# Design review: an antibody Fv against an RsaL-like HTH domain-containing protein

The starting design was a 223-residue antibody Fv that sat against a helix and adjoining loop of its target, an RsaL-like HTH domain-containing protein from Pseudomonadota. Every structure and outcome described here was computed, and none was measured.

Target sequence: MHFENWGNAVKLKIYTGEEVRALRRTLGLNQTEFWAHFQTTQSGGSRYESGREIPDPVQVLLNIALATDAKAAAIFDEFRQFGHPKKRTKTAAGEAA

Starting design: VH: QVQLQESGPGLVKPSETLSLTCTVSGFLVGDYDWHWVRQAPGKGLEWLGVIGEDGDTDYNTPFTSRLTISVDTSKNQFSLKLSSVTAADTAVYYCARVYYGSFVHWGQGTLVTVSS VL: EIVLTQSPDFQSVTPKEKVTITCRASQSIGTLLHWYQQKPDQSPKLLIKHASTLASGIPSRFSGSGSGTDFTLTINSLEAEDAATYYCQQSLELPFTFGQGTKLEIK

The two are predicted to dock like this:
């Protein structure tokens, strides 16, 4: 199950379990060590690496962890707007500036 | 502390199988990934492959048809078999552990000579 | 696969001098570059991880720098015990690859 209405123009890569296993293998981390960074148990991580679909929230975290700095920042900013809406340019008539 | 120690025959005849064992202390062999690296005399280091805690292996491309890495959890060891050896396989063989991409633990290395 | 090319292959140096060794990657590897020291008849020893982080127990005269494709290992004020062969290694992808090595000798 994938995002359909993800915010602005940020496009997420959908990581496969095989790709994540390859990354983990280069890091030399065991499944417990690696998957804990994604709030995922060893057994959950093992199932993802073996082909179980990785849930959308974990995909977002993987994108933040693995994408370019610019893409990771864009994802971060998308979430921040829920509690930190972008400021609007205001007219002097409407408010004290 | 983690210690790694290679063992096996120092001399192997051409066309036969090179077989080495790495004895692990300080860690359970089944809980981590383990690597083999070799170094021909006077030459540089060459990564051979890795076995993960899940038993899956990744081998360097030239060795995919000849190399087998395996684990024996009852002895806390992992092993290397390299079939159909030639003189080009003469090297010091190291077992090793990687952590965040770097080789942080190395065995002492064992020289294997391929000669008639 | 990623090729690492070290320079120079060999260097004869006077104690207390500054030594610079370079490693060039065939493609960008970010900071996923590590340096090892190997003395005769010994296993390699990790010196620098992730381009610039000193490994535990390594003297501060060793330092590393660089990112992308060009990396440098520096020994500030060489000591006699630093005579060794030095290797770089990338960890962006398997197969892990090493540079061909740089041998340092003391004059």
């Amino acid at each position: 199950m994938h995002f359909e209405n993800w915010g602005n123009a940020v496009k997420l890569k959908i990581y496969t379990g095989e790709e994540v296993r390859a990354l983990r293998r280069t890091l030399g981390l065991n499944q417990t060590e690696f998957w804990a960074h994604f709030q995922t148990t060893q057994s959950g991580g093992s199932r993802y690496e073996s082909g179980r679909e990785i849930p959308d929230p974990v995909q977002v975290l993987l994108n933040i962890a693995l994408a370019t700095d610019a893409k990771a920042a864009a994802i971060f900013d998308e979430f921040r707007q829920f509690g930190h809406p972008k400021k609007r340019t205001k007219t002097a008539a409407g408010e004290a500036a | 502390q983690v210690q790694l120690q290679e063992s096996g025959p120092g001399l192997v005849k051409p066309s036969e199988t090179l077989s080495l064992t790495c004895t692990v202390s300080g860690f359970l062999v089944g809980d981590y990934d383990w690597h083999w690296v070799r170094q021909a005399p006077g030459k540089g280091l060459e990564w051979l492959g890795v076995i993960g805690e899940d038993g899956d292996t990744d081998y360097n491309t030239p060795f995919t048809s000849r190399l087998t890495i395996s684990v024996d959890t009852s002895k806390n060891q992992f092993s290397l078999k390299l079939s159909s050896v030639t003189a080009a396989d003469t090297a010091v063989y190291y077992c090793a552990r990687v952590y965040y991409g770097s080789f942080v633990h190395w065995g002492q290395g064992t020289l294997v000579t391929v000669s008639s | 696969e990623i090729v690492l090319t070290q320079s120079p292959d060999f260097q004869s140096v006077t104690p207390k001098e500054k030594v610079t060794i370079t490693c060039r990657a065939s493609q960008s590897i970010g900071t996923l570059l590590h340096w090892y020291q190997q003395k005769p008849d010994q296993s390699p020893k990790l010196l620098i991880k992730h381009a610039s982080t000193l490994a535990s127990g390594i003297p501060s005269r060793f330092s590393g720098s660089g990112s992308g494709t060009d990396f440098t290992l520096t020994i500030n004020s060489l000591e006699a015990e630093d005579a060794a062969t030095y290797y770089c290694q990338q960890s962006l992808e398997l197969p892990f690859t090493f540079g061909q090595g740089t041998k340092l000798e003391i004059k």

Binder residues carry H: for the heavy chain or L: for the light chain, and target residues have no prefix. Numbering runs sequentially along each chain.

Acidic heavy-chain residues faced the target's arginines: H:Asp33, H:Asp54 and H:Asp58 formed salt bridges with Arg25, and H:Asp54 and H:Asp56 with Arg21. CDR-H3 hydrogen-bonded to the backbone of Leu27 and laid two tyrosines against Leu29, while CDR-L3 rested on Arg25 and Thr26. A script chose the substitutions, making each on the running best.

## 1. Tyrosine in place of H:Asp31

H:Asp31, in CDR-H1, hydrogen-bonded to Asn30 through its backbone. The predicted effect of tyrosine on binding was negligible, and the starting design remained the running best. H:Tyr31 made the same bond, which probably explains why such a different side chain mattered so little.

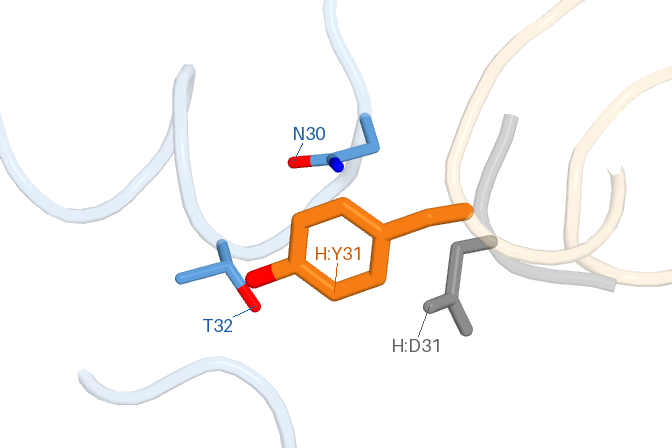
Tyrosine (orange) in place of H:Asp31 (gray), with target residues Asn30 and Thr32 in blue. Only one of the repeated predictions is pictured each time, with dashes for its possible hydrogen bonds; some don't hold up in repeat predictions, and the text doesn't count them.

## 2. Glutamate in place of H:Val50

H:Val50, in CDR-H2, lay against Arg25. The modeled complex suggested that glutamate loosened binding greatly, so valine stayed. The candidate could not be placed reliably on the target, leaving its contacts unknown. An acid near arginine can form a salt bridge, but this position may be too enclosed for a longer, charged side chain.

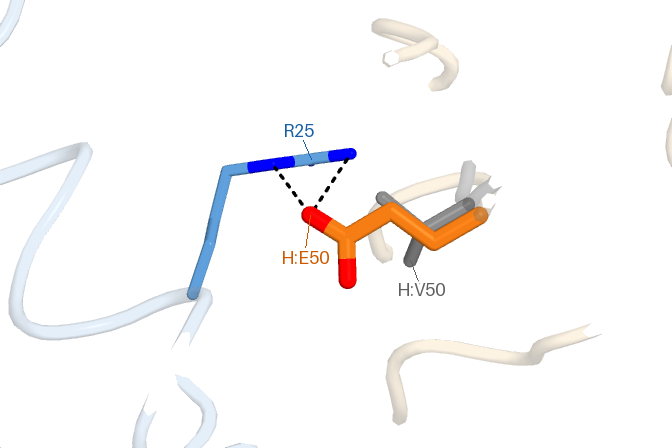
Glutamate in place of H:Val50, with target residue Arg25.

## 3. Glutamine in place of H:Asp31

This candidate put a neutral amide at the position whose backbone bonded to Asn30. In the prediction, glutamine looked like a wash, and it was not kept. The backbone bond persisted. Elsewhere, H:Asp33 gained a salt bridge with Arg24, while H:Val50 lost its contact with Arg25 and H:Asp54 its bridge with Arg21. These shifts may have offset one another.

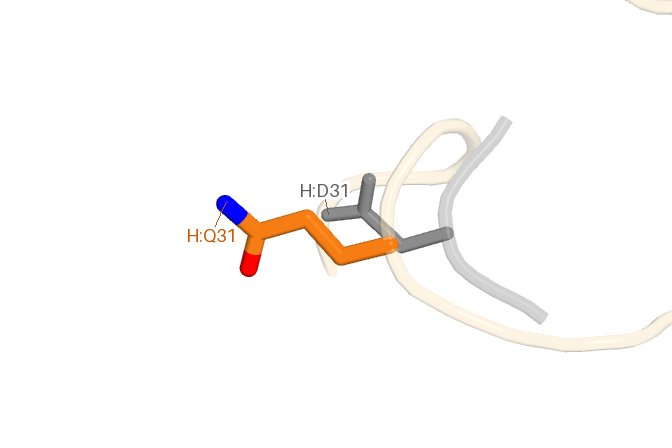
Glutamine in place of H:Asp31, with no target residue near enough to be drawn.

## 4. Aspartate in place of H:Glu53

H:Glu53, in CDR-H2, leaned on Asn30 and hydrogen-bonded to the backbone of Gln31. Aspartate was computed to enhance affinity, and this candidate became the running best.

H:Asp53 kept both contacts and added a salt bridge with Arg24, as did its neighbor H:Asp54. Aspartate carries the same charge as glutamate on a side chain one methylene shorter, so the gain probably came from placing that charge better.

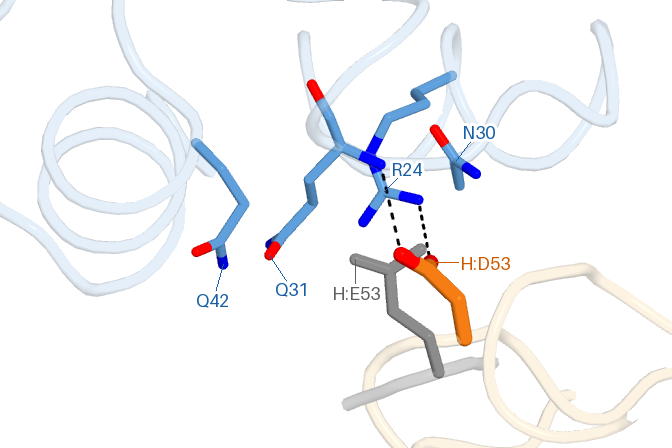
Aspartate in place of H:Glu53, with target residues Arg24, Asn30, Gln31 and Gln42.

## 5. Asparagine in place of H:Asp53

H:Asp53 now engaged Arg24, Asn30 and the Gln31 backbone. The model indicated that asparagine weakened the interface, and aspartate was retained. H:Asn53 only grazed Arg24 and Asn30, with neither the salt bridge nor the hydrogen bond. Because the two residues are nearly the same shape, the missing charge was the likely cause.

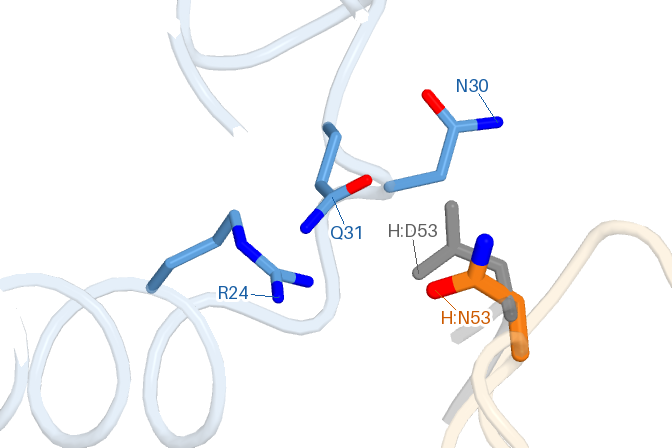
Asparagine in place of H:Asp53, with target residues Arg24, Asn30 and Gln31.

## 6. Threonine in place of H:Asp58

In the running best, H:Asp58 of CDR-H2 formed salt bridges with both Arg21 and Arg25. Threonine gave a better predicted binder and was carried forward alongside H:Asp53.

H:Thr58 had no consistent contact with the target, but H:Asp53 gained a bridge with Arg25. Removing one acid from a crowded cluster may have eased repulsion and let the others pair more effectively.

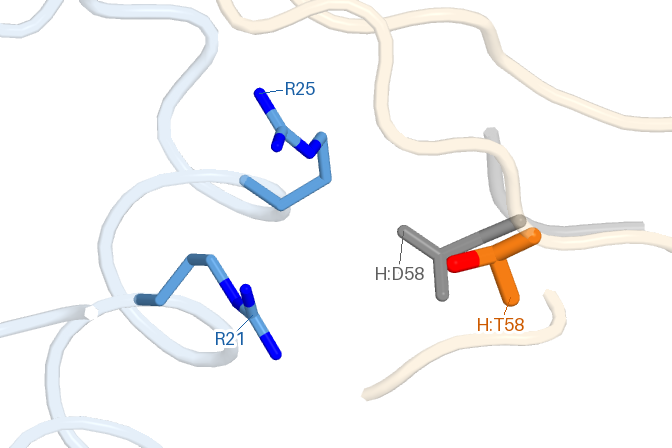
Threonine in place of H:Asp58, with target residues Arg21 and Arg25.

## 7. Threonine in place of L:Glu93

L:Glu93, in CDR-L3, made only glancing contact with Thr26. The computed effect of threonine on binding was essentially null, and the running best stood. L:Thr93 was just as marginal, suggesting that neither side chain contributed much at this edge of the interface.

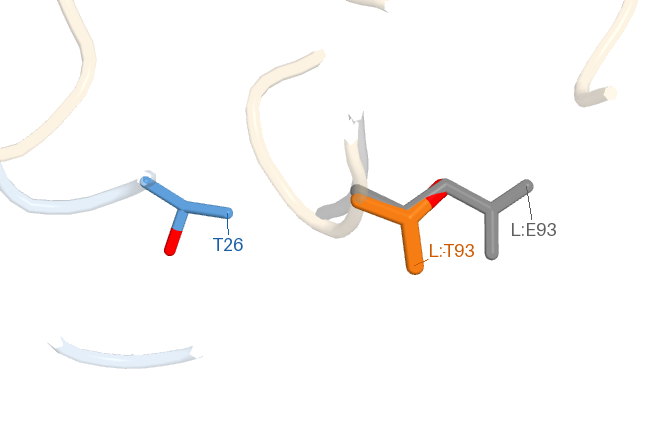
Threonine in place of L:Glu93, with target residue Thr26.

## 8. Glutamine in place of H:Tyr100

H:Tyr100, in CDR-H3, shared a backbone-to-backbone hydrogen bond with Leu27 and lay against Leu29. Modeling suggested that glutamine made binding far looser than in the running best, and it was dropped. No dependable arrangement of the complex emerged. Glutamine could in principle make the same backbone bond, so the loss pointed to the aromatic ring, which may both cover Leu29 and steady the loop.

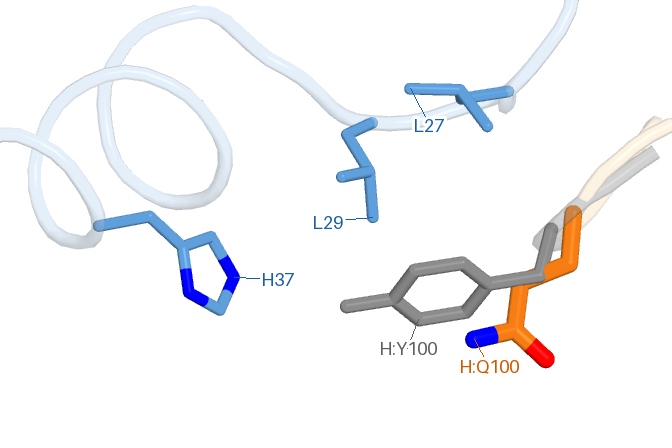
Glutamine in place of H:Tyr100, with target residues Leu27, Leu29 and His37.

## 9. Serine in place of H:Asp53

By this stage H:Asp53 bridged Arg24 and Arg25 while still contacting Asn30 and the Gln31 backbone. Serine looked like a step backward in predicted binding, so aspartate stayed. H:Ser53 retained only a faint contact with Asn30. Taken with glutamate and asparagine, this suggested that the position needed a short side chain and a negative charge together.

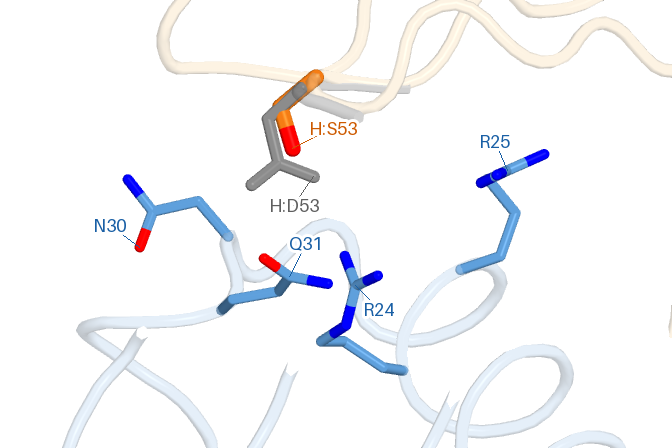
Serine in place of H:Asp53, with target residues Arg24, Arg25, Asn30 and Gln31.

## 10. Histidine in place of H:Val98

H:Val98, in CDR-H3, lightly brushed Thr26, Leu27 and Gly28. Histidine was predicted to reduce affinity sharply and was not adopted.

H:His98 pressed against all three residues and hydrogen-bonded to the backbones of Arg25, Thr26 and Gly28. These added contacts did not explain the result. Fitting a larger, polar ring here may have cost more in strain or lost hydration than the bonds returned.

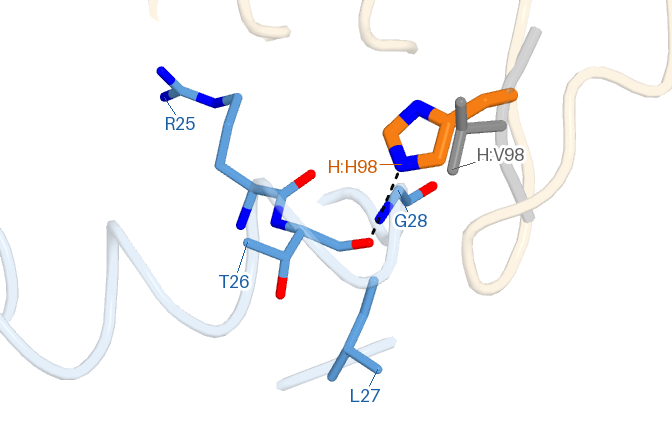
Histidine in place of H:Val98, with target residues Arg25, Thr26, Leu27 and Gly28.

## 11. Aspartate in place of H:Tyr100

This substitution put a short acid where tyrosine had covered Leu29 and bonded to the Leu27 backbone. According to the model, aspartate weakened the interface severely, and tyrosine was kept. The binding geometry was too uncertain to assign contacts. As with glutamine, a smaller polar side chain seemed unable to replace a broad ring beside the target's leucines.

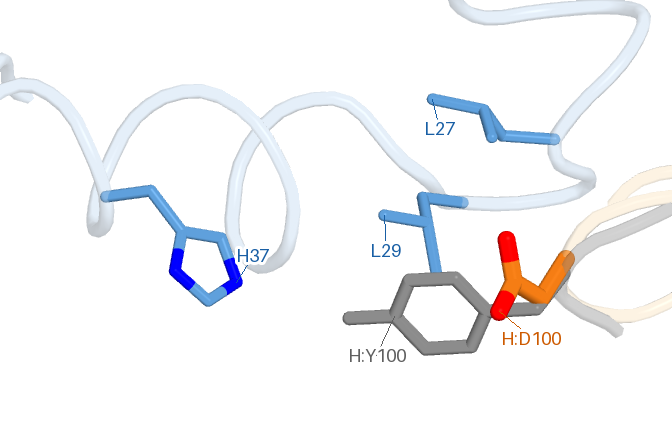
Aspartate in place of H:Tyr100, laid onto the earlier design's pose, with target residues Leu27, Leu29 and His37.

## 12. Lysine in place of L:Leu94

L:Leu94, in CDR-L3, nestled against Arg25 and Thr26. Lysine gave a much poorer predicted binder than the running best and was set aside. The model found no trustworthy placement for it. Lysine plausibly gave up a nonpolar contact while bringing positive charge close to Arg25, though this candidate could not separate the two effects.

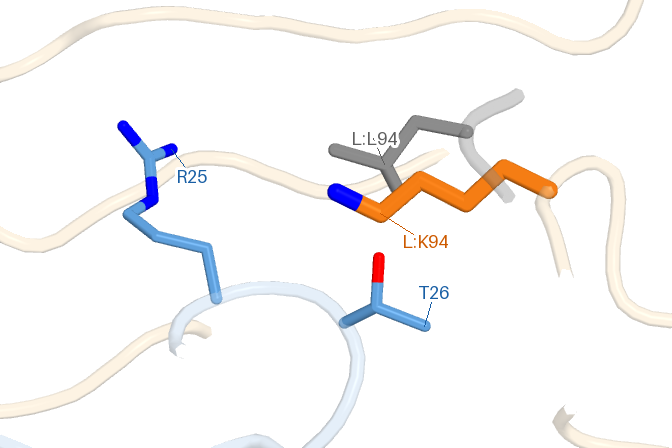
Lysine in place of L:Leu94, with target residues Arg25 and Thr26.

## 13. Proline in place of H:Asp33

H:Asp33, in CDR-H1, formed a salt bridge with Arg25. The predicted effect of proline on binding was neutral, leaving the running best unchanged.

H:Pro33 settled against Gly28 and Leu29, and H:Val98 made firmer contact with Gly28. The original bridge disappeared, as did the one between H:Asp53 and Arg25. Closer packing on the target's loop apparently balanced the lost charge pairs.

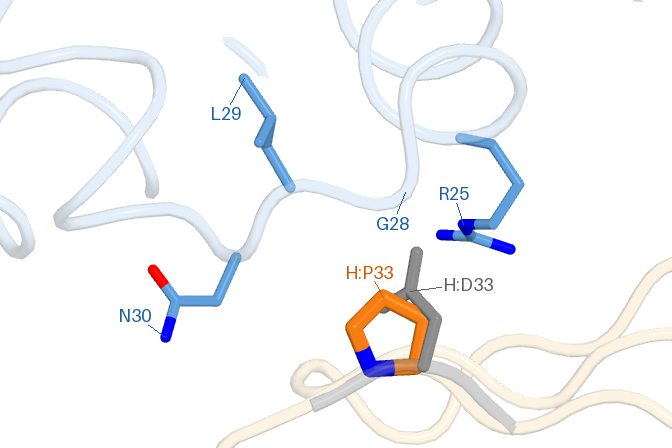
Proline in place of H:Asp33, with target residues Arg25, Gly28, Leu29 and Asn30.

## 14. Glutamine in place of H:Asp31

This substitution recurred in a design now carrying H:Asp53 and H:Thr58, where the backbone of H:Asp31 still bonded to Asn30. The modeled complex suggested no real change in binding, and aspartate remained. H:Gln31 preserved the bond, again consistent with a position that worked through its main chain.

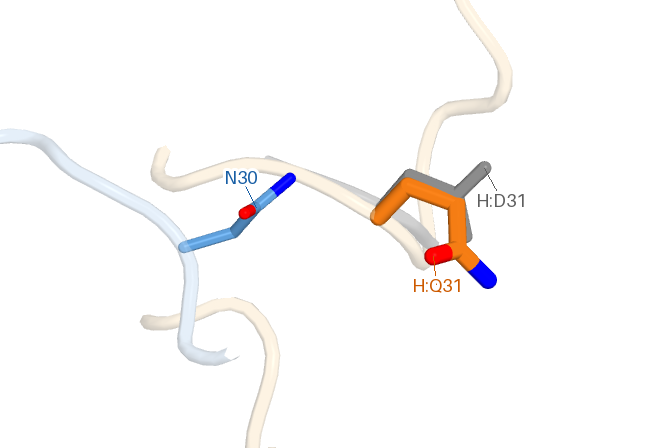
Glutamine in place of H:Asp31, with target residue Asn30.

## 15. Glutamine in place of H:Asp33

Here a longer, neutral side chain replaced the CDR-H1 acid that paired with Arg25. Glutamine looked like an improvement in predicted binding, and the candidate became the running best.

H:Gln33 lay along Arg25 and Gly28 and hydrogen-bonded to the backbone of Leu29. Like proline, it exchanged a salt bridge for contact with the loop. It probably fared better because it also added that hydrogen bond and left the bridge between H:Asp53 and Arg25 in place.

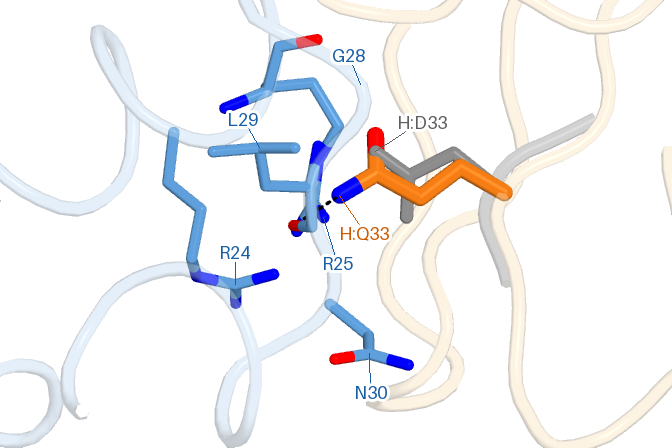
Glutamine in place of H:Asp33, with target residues Arg24, Arg25, Gly28, Leu29 and Asn30.

## 16. Aspartate in place of H:Gly52

H:Gly52, in CDR-H2, sat just within reach of Arg25. Aspartate was computed to lower affinity, and glycine was retained.

H:Asp52 formed salt bridges with Arg21 and Arg25, but H:Gln33 and H:Asp53 lost their respective packing and bridge with Arg25, and H:Asp54 lost its bridge with Arg24. The extra acid seemed to compete for arginines that were already engaged. Losing glycine's flexibility may also have contributed.

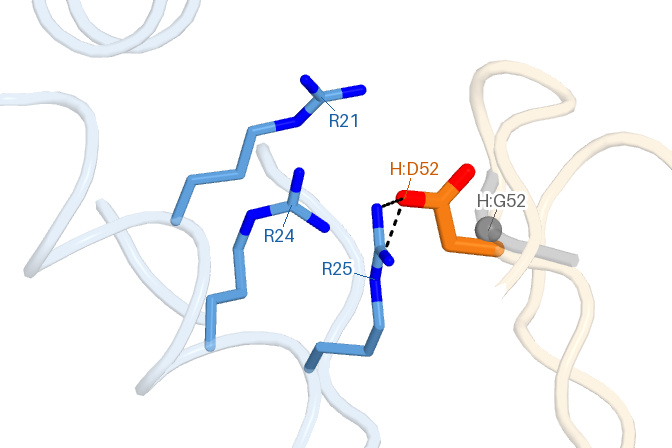
Aspartate in place of H:Gly52, with target residues Arg21, Arg24 and Arg25.

## The final design

The best design overall was candidate 15, which combined aspartate in place of H:Glu53, threonine in place of H:Asp58 and glutamine in place of H:Asp33. Its predicted binding was far better than that of the starting design, although the interface was modeled with only moderate confidence.

Final design: VH: QVQLQESGPGLVKPSETLSLTCTVSGFLVGDYQWHWVRQAPGKGLEWLGVIGDDGDTTYNTPFTSRLTISVDTSKNQFSLKLSSVTAADTAVYYCARVYYGSFVHWGQGTLVTVSS VL: EIVLTQSPDFQSVTPKEKVTITCRASQSIGTLLHWYQQKPDQSPKLLIKHASTLASGIPSRFSGSGSGTDFTLTINSLEAEDAATYYCQQSLELPFTFGQGTKLEIK

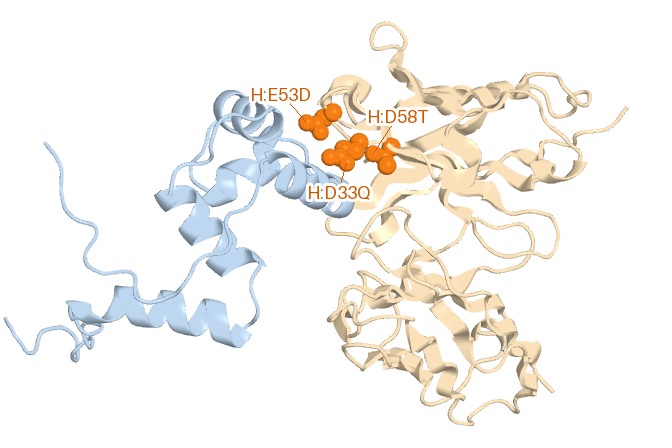
The whole final complex, with the target in pale blue, the binder in pale orange and the side chains that differ from the start as orange spheres.

## What this target wants from a binder

The predictions favored well-placed acids facing Arg21, Arg24 and Arg25, supplied in the final design by H:Asp53, H:Asp54 and H:Asp56. Only the first of these positions was varied, and there aspartate outperformed glutamate, asparagine and serine. Around that cluster, neutral residues did better than acids: H:Gln33, which reached the Leu29 backbone, along with H:Val50, H:Gly52 and H:Thr58.

Along the stretch from Arg25 to Leu29, the predictions favored keeping aromatic and nonpolar side chains. H:Tyr100 covered Leu29, bonded to the Leu27 backbone and, in the final model, also hydrogen-bonded to His37. The compact H:Val98 met Gly28, and L:Leu94 flanked Arg25. H:Tyr99, H:Gly101 and L:Phe96 made contacts too but went untested, while H:Asp31 and L:Glu93 tolerated the substitutions tried without benefit.

The changes to avoid, on these predictions, were charge in place of H:Val50 or L:Leu94, a smaller polar residue in place of H:Tyr100, a bulky polar ring in place of H:Val98 and, less severely, neutralizing H:Asp53 or crowding another acid beside it.